The surface our binder covers is a largely hydrophobic patch on a bacterial COQ10 START domain-containing protein, annotated as a coenzyme Q-binding protein. A helix runs along one side, strands and loops form the other, and polar and charged residues are scattered among the oily ones.

The target has this sequence: MPLVSSDLKEYSRTFSVSKPIDEVFKVLNNVEDYQSFIPFCSESKIIEQTETTIKALLELSFLNTSSEFISENKFKKNEFINMEFVKGPFRSFHAKWLFDSISENKTDLTFKMSYSISNPITELMFSKNIDVVSQRIIEAFKSKIEG

We begin with this helical minibinder of 94 residues: NEEAEEELREQVIELIEDTIDAVDELYEMAEEKEEEVEDDEDALEELEEIKEILEERYDYLEGWLENPDDIDEEVAFKLFYIILQLMEIYNKIQ

Every structure and every verdict on binding here is predicted, and none is measured.

The binder's third helix supplies most of the interface, meeting target residues such as Phe40, Phe62, Phe90 and Phe126. Its first helix lies against the target helix around Met125, and its second reaches target Leu63. Each round mutates the binder and compares the result with the current lead, the best design so far.

Round one is Glu28→Lys + Phe77→Leu, and computed binding goes up, so both mutations are kept. Position 28, on the first helix, has no lasting contact with the target before or after. On the third helix, Phe77 rests against target Pro39, Phe40, Val133, Arg136 and Ile137, while the smaller leucine retains Pro39, Phe40 and Arg136. Nearby, binder Phe80 gains target Ile130 and binder Leu84 gains target Phe126. Less bulk may let the helix settle, but we cannot credit either mutation alone.

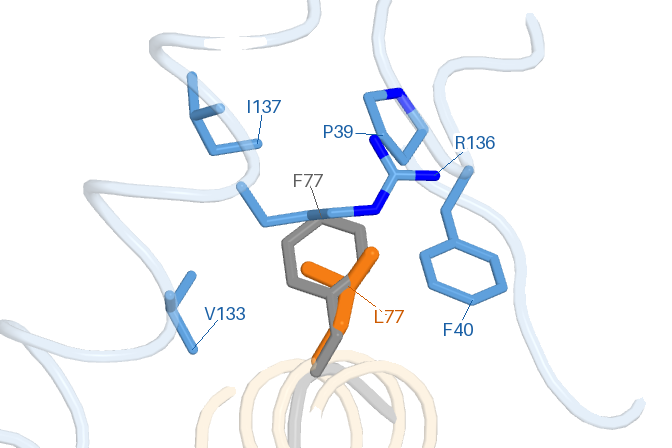
Phe77→Leu is shown with the old side chain gray, the new one orange, and target Pro39, Phe40, Val133, Arg136 and Ile137 blue. Only one of the repeated predictions is pictured each time, with dashes for its possible hydrogen bonds; the text follows the consensus of the predictions, so the two can differ.

Next comes Ala22→Val, which is predicted to be tolerated but does not displace the lead. The alanine, on the first helix, sits against target Met125. Valine is larger, yet only grazes Ile121, Thr122 and Met125. A new backbone hydrogen bond from binder Phe80 to target Asn129 brings no evident benefit.

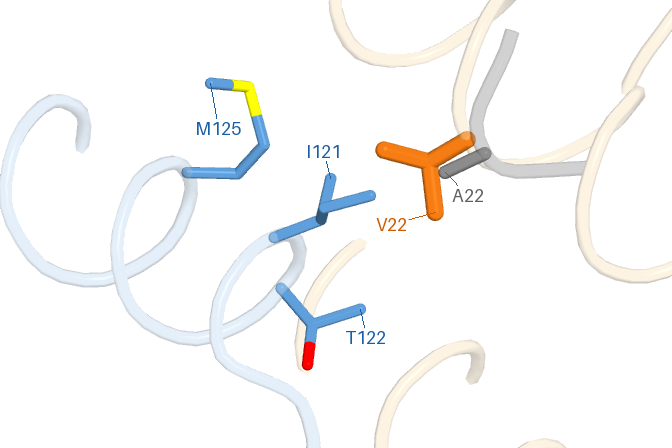
Ala22→Val appears beside target Ile121, Thr122 and Met125.

With Ala22→Leu, predicted affinity holds level. The longer side chain trades target Met125 for Thr122, apparently an even exchange, and we stay with alanine.

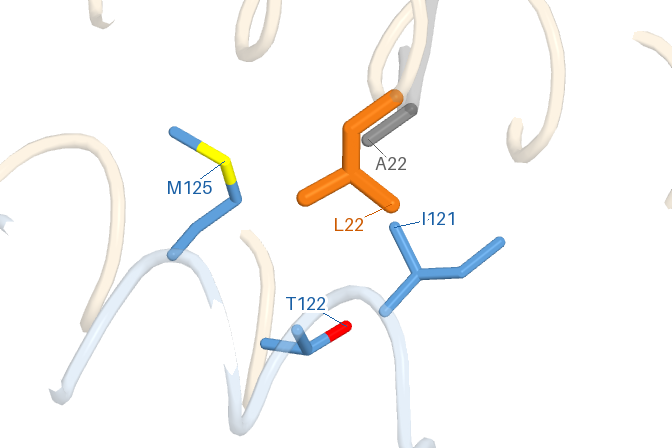
Ala22→Leu is drawn with target Ile121, Thr122 and Met125.

Round four, Leu26→Phe, is predicted to boost binding and gives us a new lead. Leucine at this first-helix position hardly reaches target Asn119, whereas phenylalanine lies against both Asn119 and Thr122. The ring plausibly fills space that leucine leaves open, since even polar residues offer surfaces for packing. Across the interface, binder Tyr81 gains a hydrogen bond to the backbone of target Thr65, and binder Gln85 loses its bond to the backbone of Phe62.

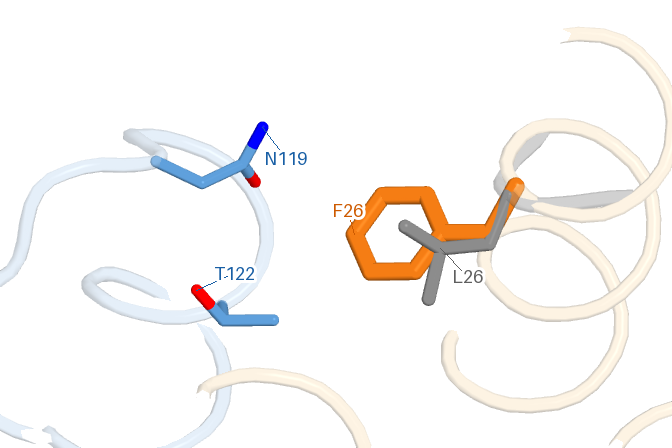
Leu26→Phe is shown near target Asn119 and Thr122.

On the third helix we have Ile83→Leu, and computed binding goes down. Both isomers touch target Met125 and Phe126, but leucine exchanges Asn129 for Thr122. New contacts elsewhere, including binder Leu84 with target Phe69, do not compensate. Because the two side chains are the same size, the position of the branch probably matters here. Isoleucine stays.

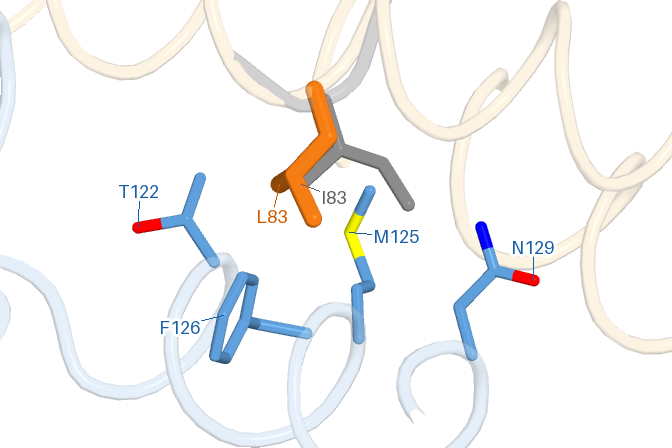
Ile83→Leu appears among target Thr122, Met125, Phe126 and Asn129.

Round six is Lys78→Ile + Met87→Tyr, both on the third helix, and predicted affinity falls sharply. Position 78 touches target Phe40 and Phe62 either way. Met87 nestles among target Pro89, Phe90, Ile117, Thr122 and Phe126. Tyrosine gives up both phenylalanines, meeting Asn119 and hydrogen bonding to Ser118 instead. Binder Ile82 also loses target Phe62, and binder Tyr90 loses Ser118. A rigid ring with a polar tip may fit this hydrophobic hollow poorly, although the pairing leaves the cause uncertain. Neither mutation is kept.

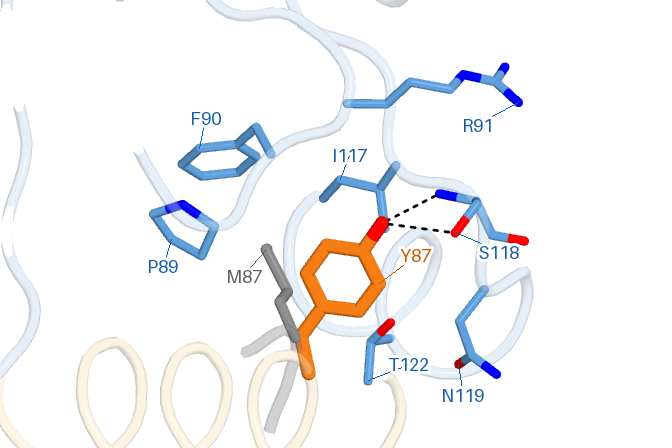
Met87→Tyr is shown with target residues including Pro89, Phe90, Ile117, Ser118 and Thr122.

The design carrying Glu25→Asp + Arg57→Lys is expected to be a weaker binder, and is set aside. Either acid at position 25 merely brushes target Ile121. Arg57, on the second helix, leans on target Leu63 and hydrogen bonds to its backbone and to Thr65, while lysine scarcely reaches either residue. Lysine preserves the charge but lacks arginine's broad fan of hydrogen bond donors. That seems the likelier explanation, though neither mutation is tested separately.

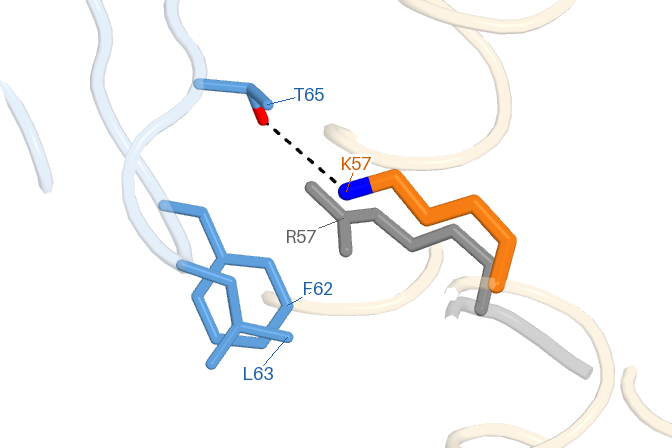
Arg57→Lys is drawn beside target Phe62, Leu63 and Thr65.

In round eight, Tyr81→Met is predicted to be advantageous, and it joins the lead. Tyrosine, on the third helix, contacts target Phe40, Leu60, Ser61 and Phe62 and hydrogen bonds to the backbones of Leu60 and Thr65. Methionine keeps the packing and gives up those bonds. Meanwhile, binder Gln85 shifts its hydrogen bond from target Thr65 to the backbone of Phe62, binder Leu15 and Thr19 pick up target Lys128 and Met125 respectively, and binder Met87 loses Phe126. A slim, flexible chain may fit well enough here to outweigh the missing hydrogen bonds.

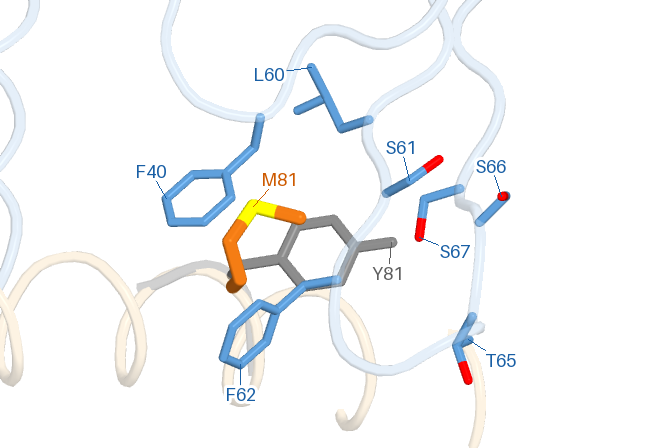
Tyr81→Met appears with target residues including Phe40, Leu60, Ser61, Phe62 and Thr65.

Thr19→Leu + Tyr90→Trp leaves computed binding about where it is, and the lead stands. On the first helix, leucine meets target Met125 just as threonine does. Near the end of the third, tryptophan keeps tyrosine's contact with target Asn119 but loses Ser118, and binder Leu15 slips off target Lys128. The added bulk finds no new partner.

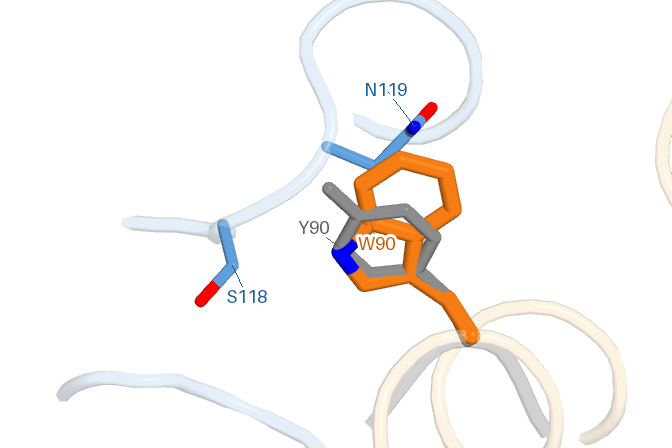
Tyr90→Trp is shown next to target Ser118 and Asn119.

Round ten brings Lys78→Gln, with little change in predicted affinity. In the current lead, lysine lies against target Phe62, and glutamine touches both Phe62 and Phe40. The positive charge therefore looks dispensable, but with nothing gained, lysine remains.

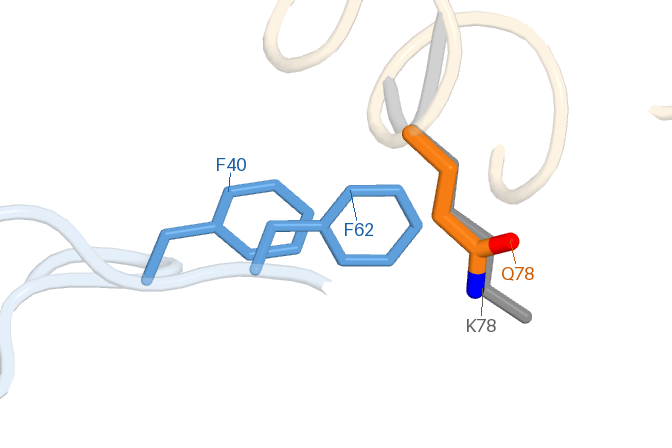
Lys78→Gln is drawn with target Phe40 and Phe62.

On its own, Thr19→Leu is predicted to be tolerated, and is not carried forward. The contact with target Met125 persists, and binder Leu15 again loses target Lys128. Simply making this position more hydrophobic seems to offer nothing.

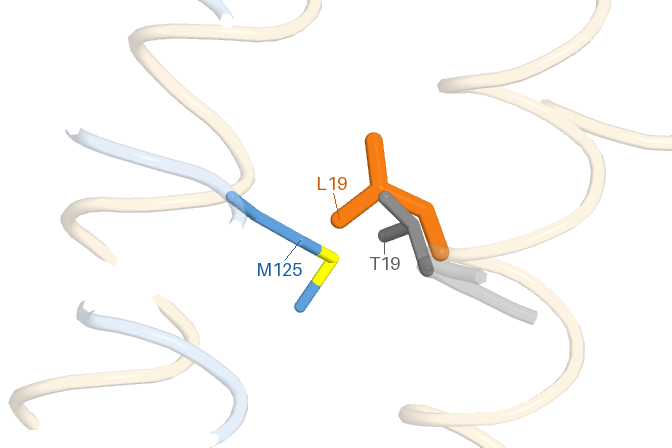
Thr19→Leu appears beside target Met125.

At the same position, Thr19→Trp is expected to bind about as well as the current lead. The large ring spans target Met125 and Asn129, and binder Glu25 and Phe26 gain target Ile121. However, binder Leu15 loses those same Met125 and Asn129 contacts, and binder Leu84 loses target Phe90. Tryptophan appears mostly to take over a neighbour's job, and threonine stays.

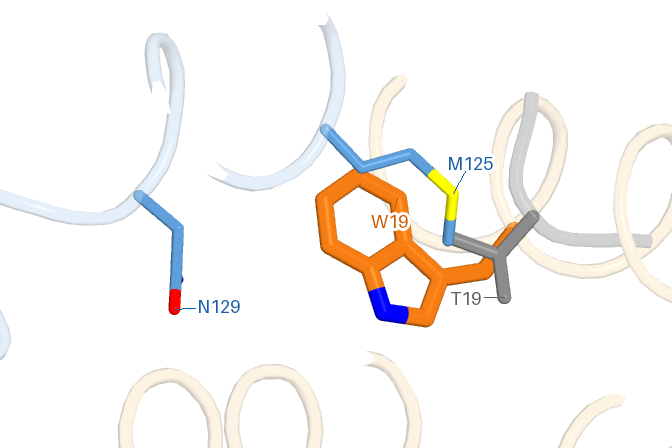
Thr19→Trp is shown with target Met125 and Asn129.

Round thirteen pairs Phe80→Leu + Leu86→Glu on the third helix, and computed binding is essentially unchanged, as is the lead. Leucine at 80 holds on to target Phe126 and swaps Val133 for Asn129. Position 86 only skims target Thr122 and Met125 in either form, which may be why a charge is acceptable there. Elsewhere, gains such as binder Met87 on target Phe126 seem to offset losses around target Met125 and Val132.

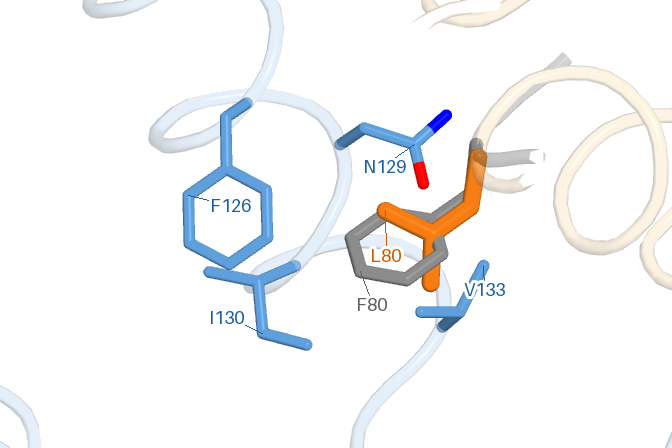
Phe80→Leu is drawn among target Phe126, Asn129, Ile130 and Val133.

For Asn91→Asp, predicted affinity stays much the same. Asparagine, at the far end of the third helix, donates a hydrogen bond to the backbone of target Pro89. Aspartate cannot donate that bond and makes only glancing contact with Pro89 and Ser118. This peripheral bond apparently contributes little, and the lead keeps asparagine.

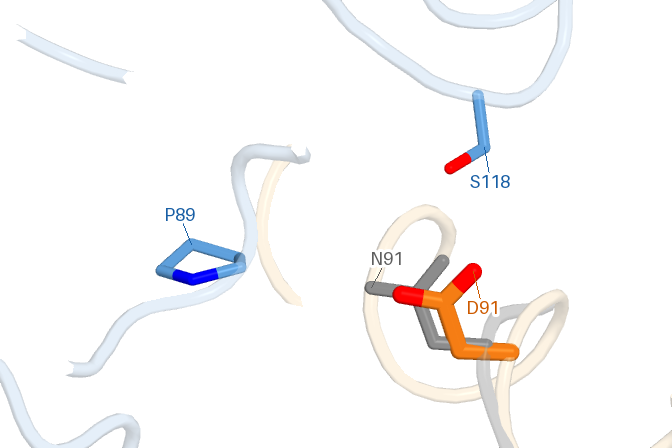
Asn91→Asp appears near target Pro89 and Ser118.

Now take Lys78→Ser, which is predicted to be neutral and leaves the lead in place. Even this short side chain maintains the contact with target Phe62. Together with the glutamine result, that suggests neither length nor charge is critical here.

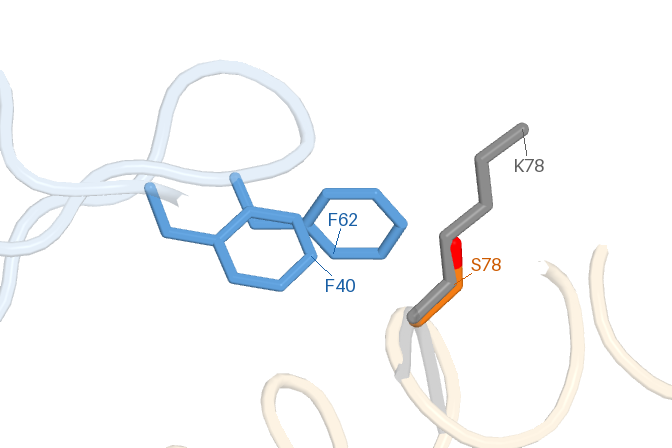
Lys78→Ser is shown beside target Phe40 and Phe62.

In round sixteen, Met81→Trp is predicted to diminish binding, so methionine remains. Tryptophan still touches target Phe40 and Leu60 but loses Ser61 and Phe62. Although binder Gln85 regains its bond to target Thr65, binder Ala76 loses both its backbone hydrogen bond to target Asn129 and its contact with Val132. The bulky ring may nudge the helix out of position, which would agree with methionine also outperforming tyrosine.

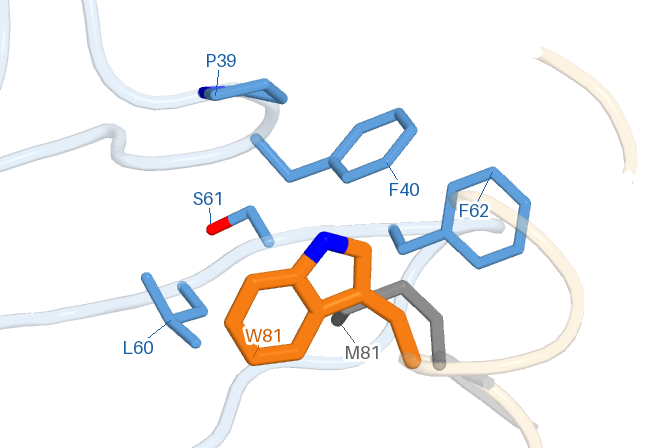
Met81→Trp is drawn with target Pro39, Phe40, Leu60, Ser61 and Phe62.

With Trp64→Ile + Tyr90→Trp, computed binding holds steady, and neither mutation is adopted. Position 64, on the second helix, has no persistent target contact with either side chain. Tryptophan at 90 again keeps target Asn119 and drops Ser118, while binder Met87 regains target Phe126 without a noticeable payoff.

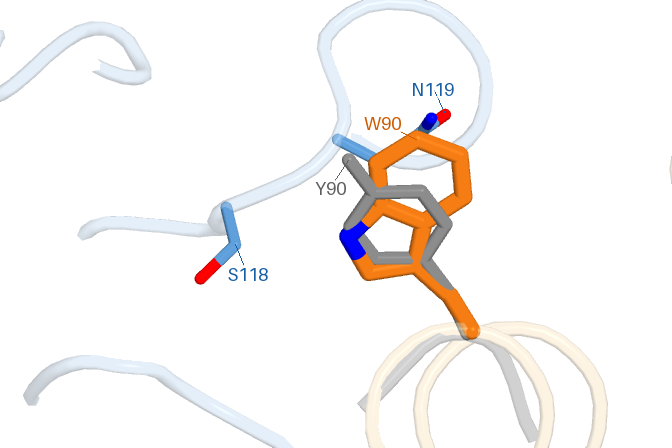
Tyr90→Trp appears alongside target Ser118 and Asn119.

The best design overall is the one from round eight, carrying Leu26→Phe + Glu28→Lys + Phe77→Leu + Tyr81→Met. It is expected to be a much stronger binder than the starting design, and its interface is modelled with confidence.

Here is its sequence: NEEAEEELREQVIELIEDTIDAVDEFYKMAEEKEEEVEDDEDALEELEEIKEILEERYDYLEGWLENPDDIDEEVALKLFMIILQLMEIYNKIQ

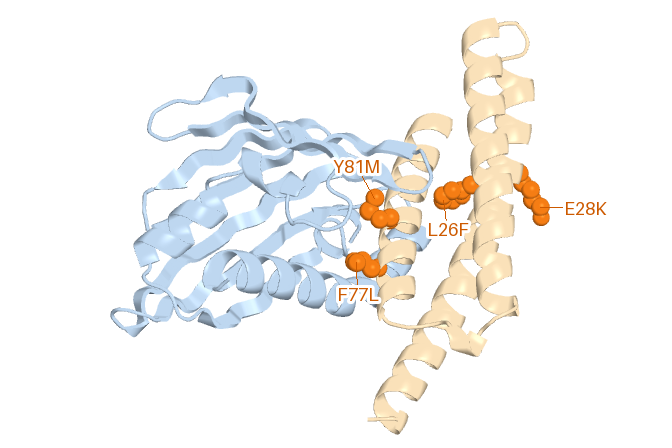
The whole final complex shows the target in pale blue and the binder in pale orange, with side chains that differ from the start as orange spheres.

So what does this target want? The predictions favor a hydrophobic face on the binder's third helix, with side chains of moderate size. That means flexible methionine at 81 against target Phe40, Leu60 and Phe62, and isoleucine at 83 against Met125 and Phe126. On the first helix, they favor an aromatic ring at 26 that reaches target Asn119 and Thr122. Paired mutations give more tentative support to leucine at 77, methionine at 87 beside target Phe90 and Ile117, and arginine at 57 bonding to target Leu63 and Thr65. Salt bridges from binder Asp18 to target Lys128 and from binder Glu74 to target Arg136 complete the modelled interface, though no round probes them.

Binder positions 19, 22, 78, 80, 86, 90 and 91 each accept some substitution without predicted gain. The things to avoid are bulky rings at 81, leucine's shifted branch at 83 and, less certainly, tyrosine at 87 or lysine at 57. Within the hydrophobic part of this surface, the predictions favor a well-fitting shape over extra size or extra hydrogen bonds.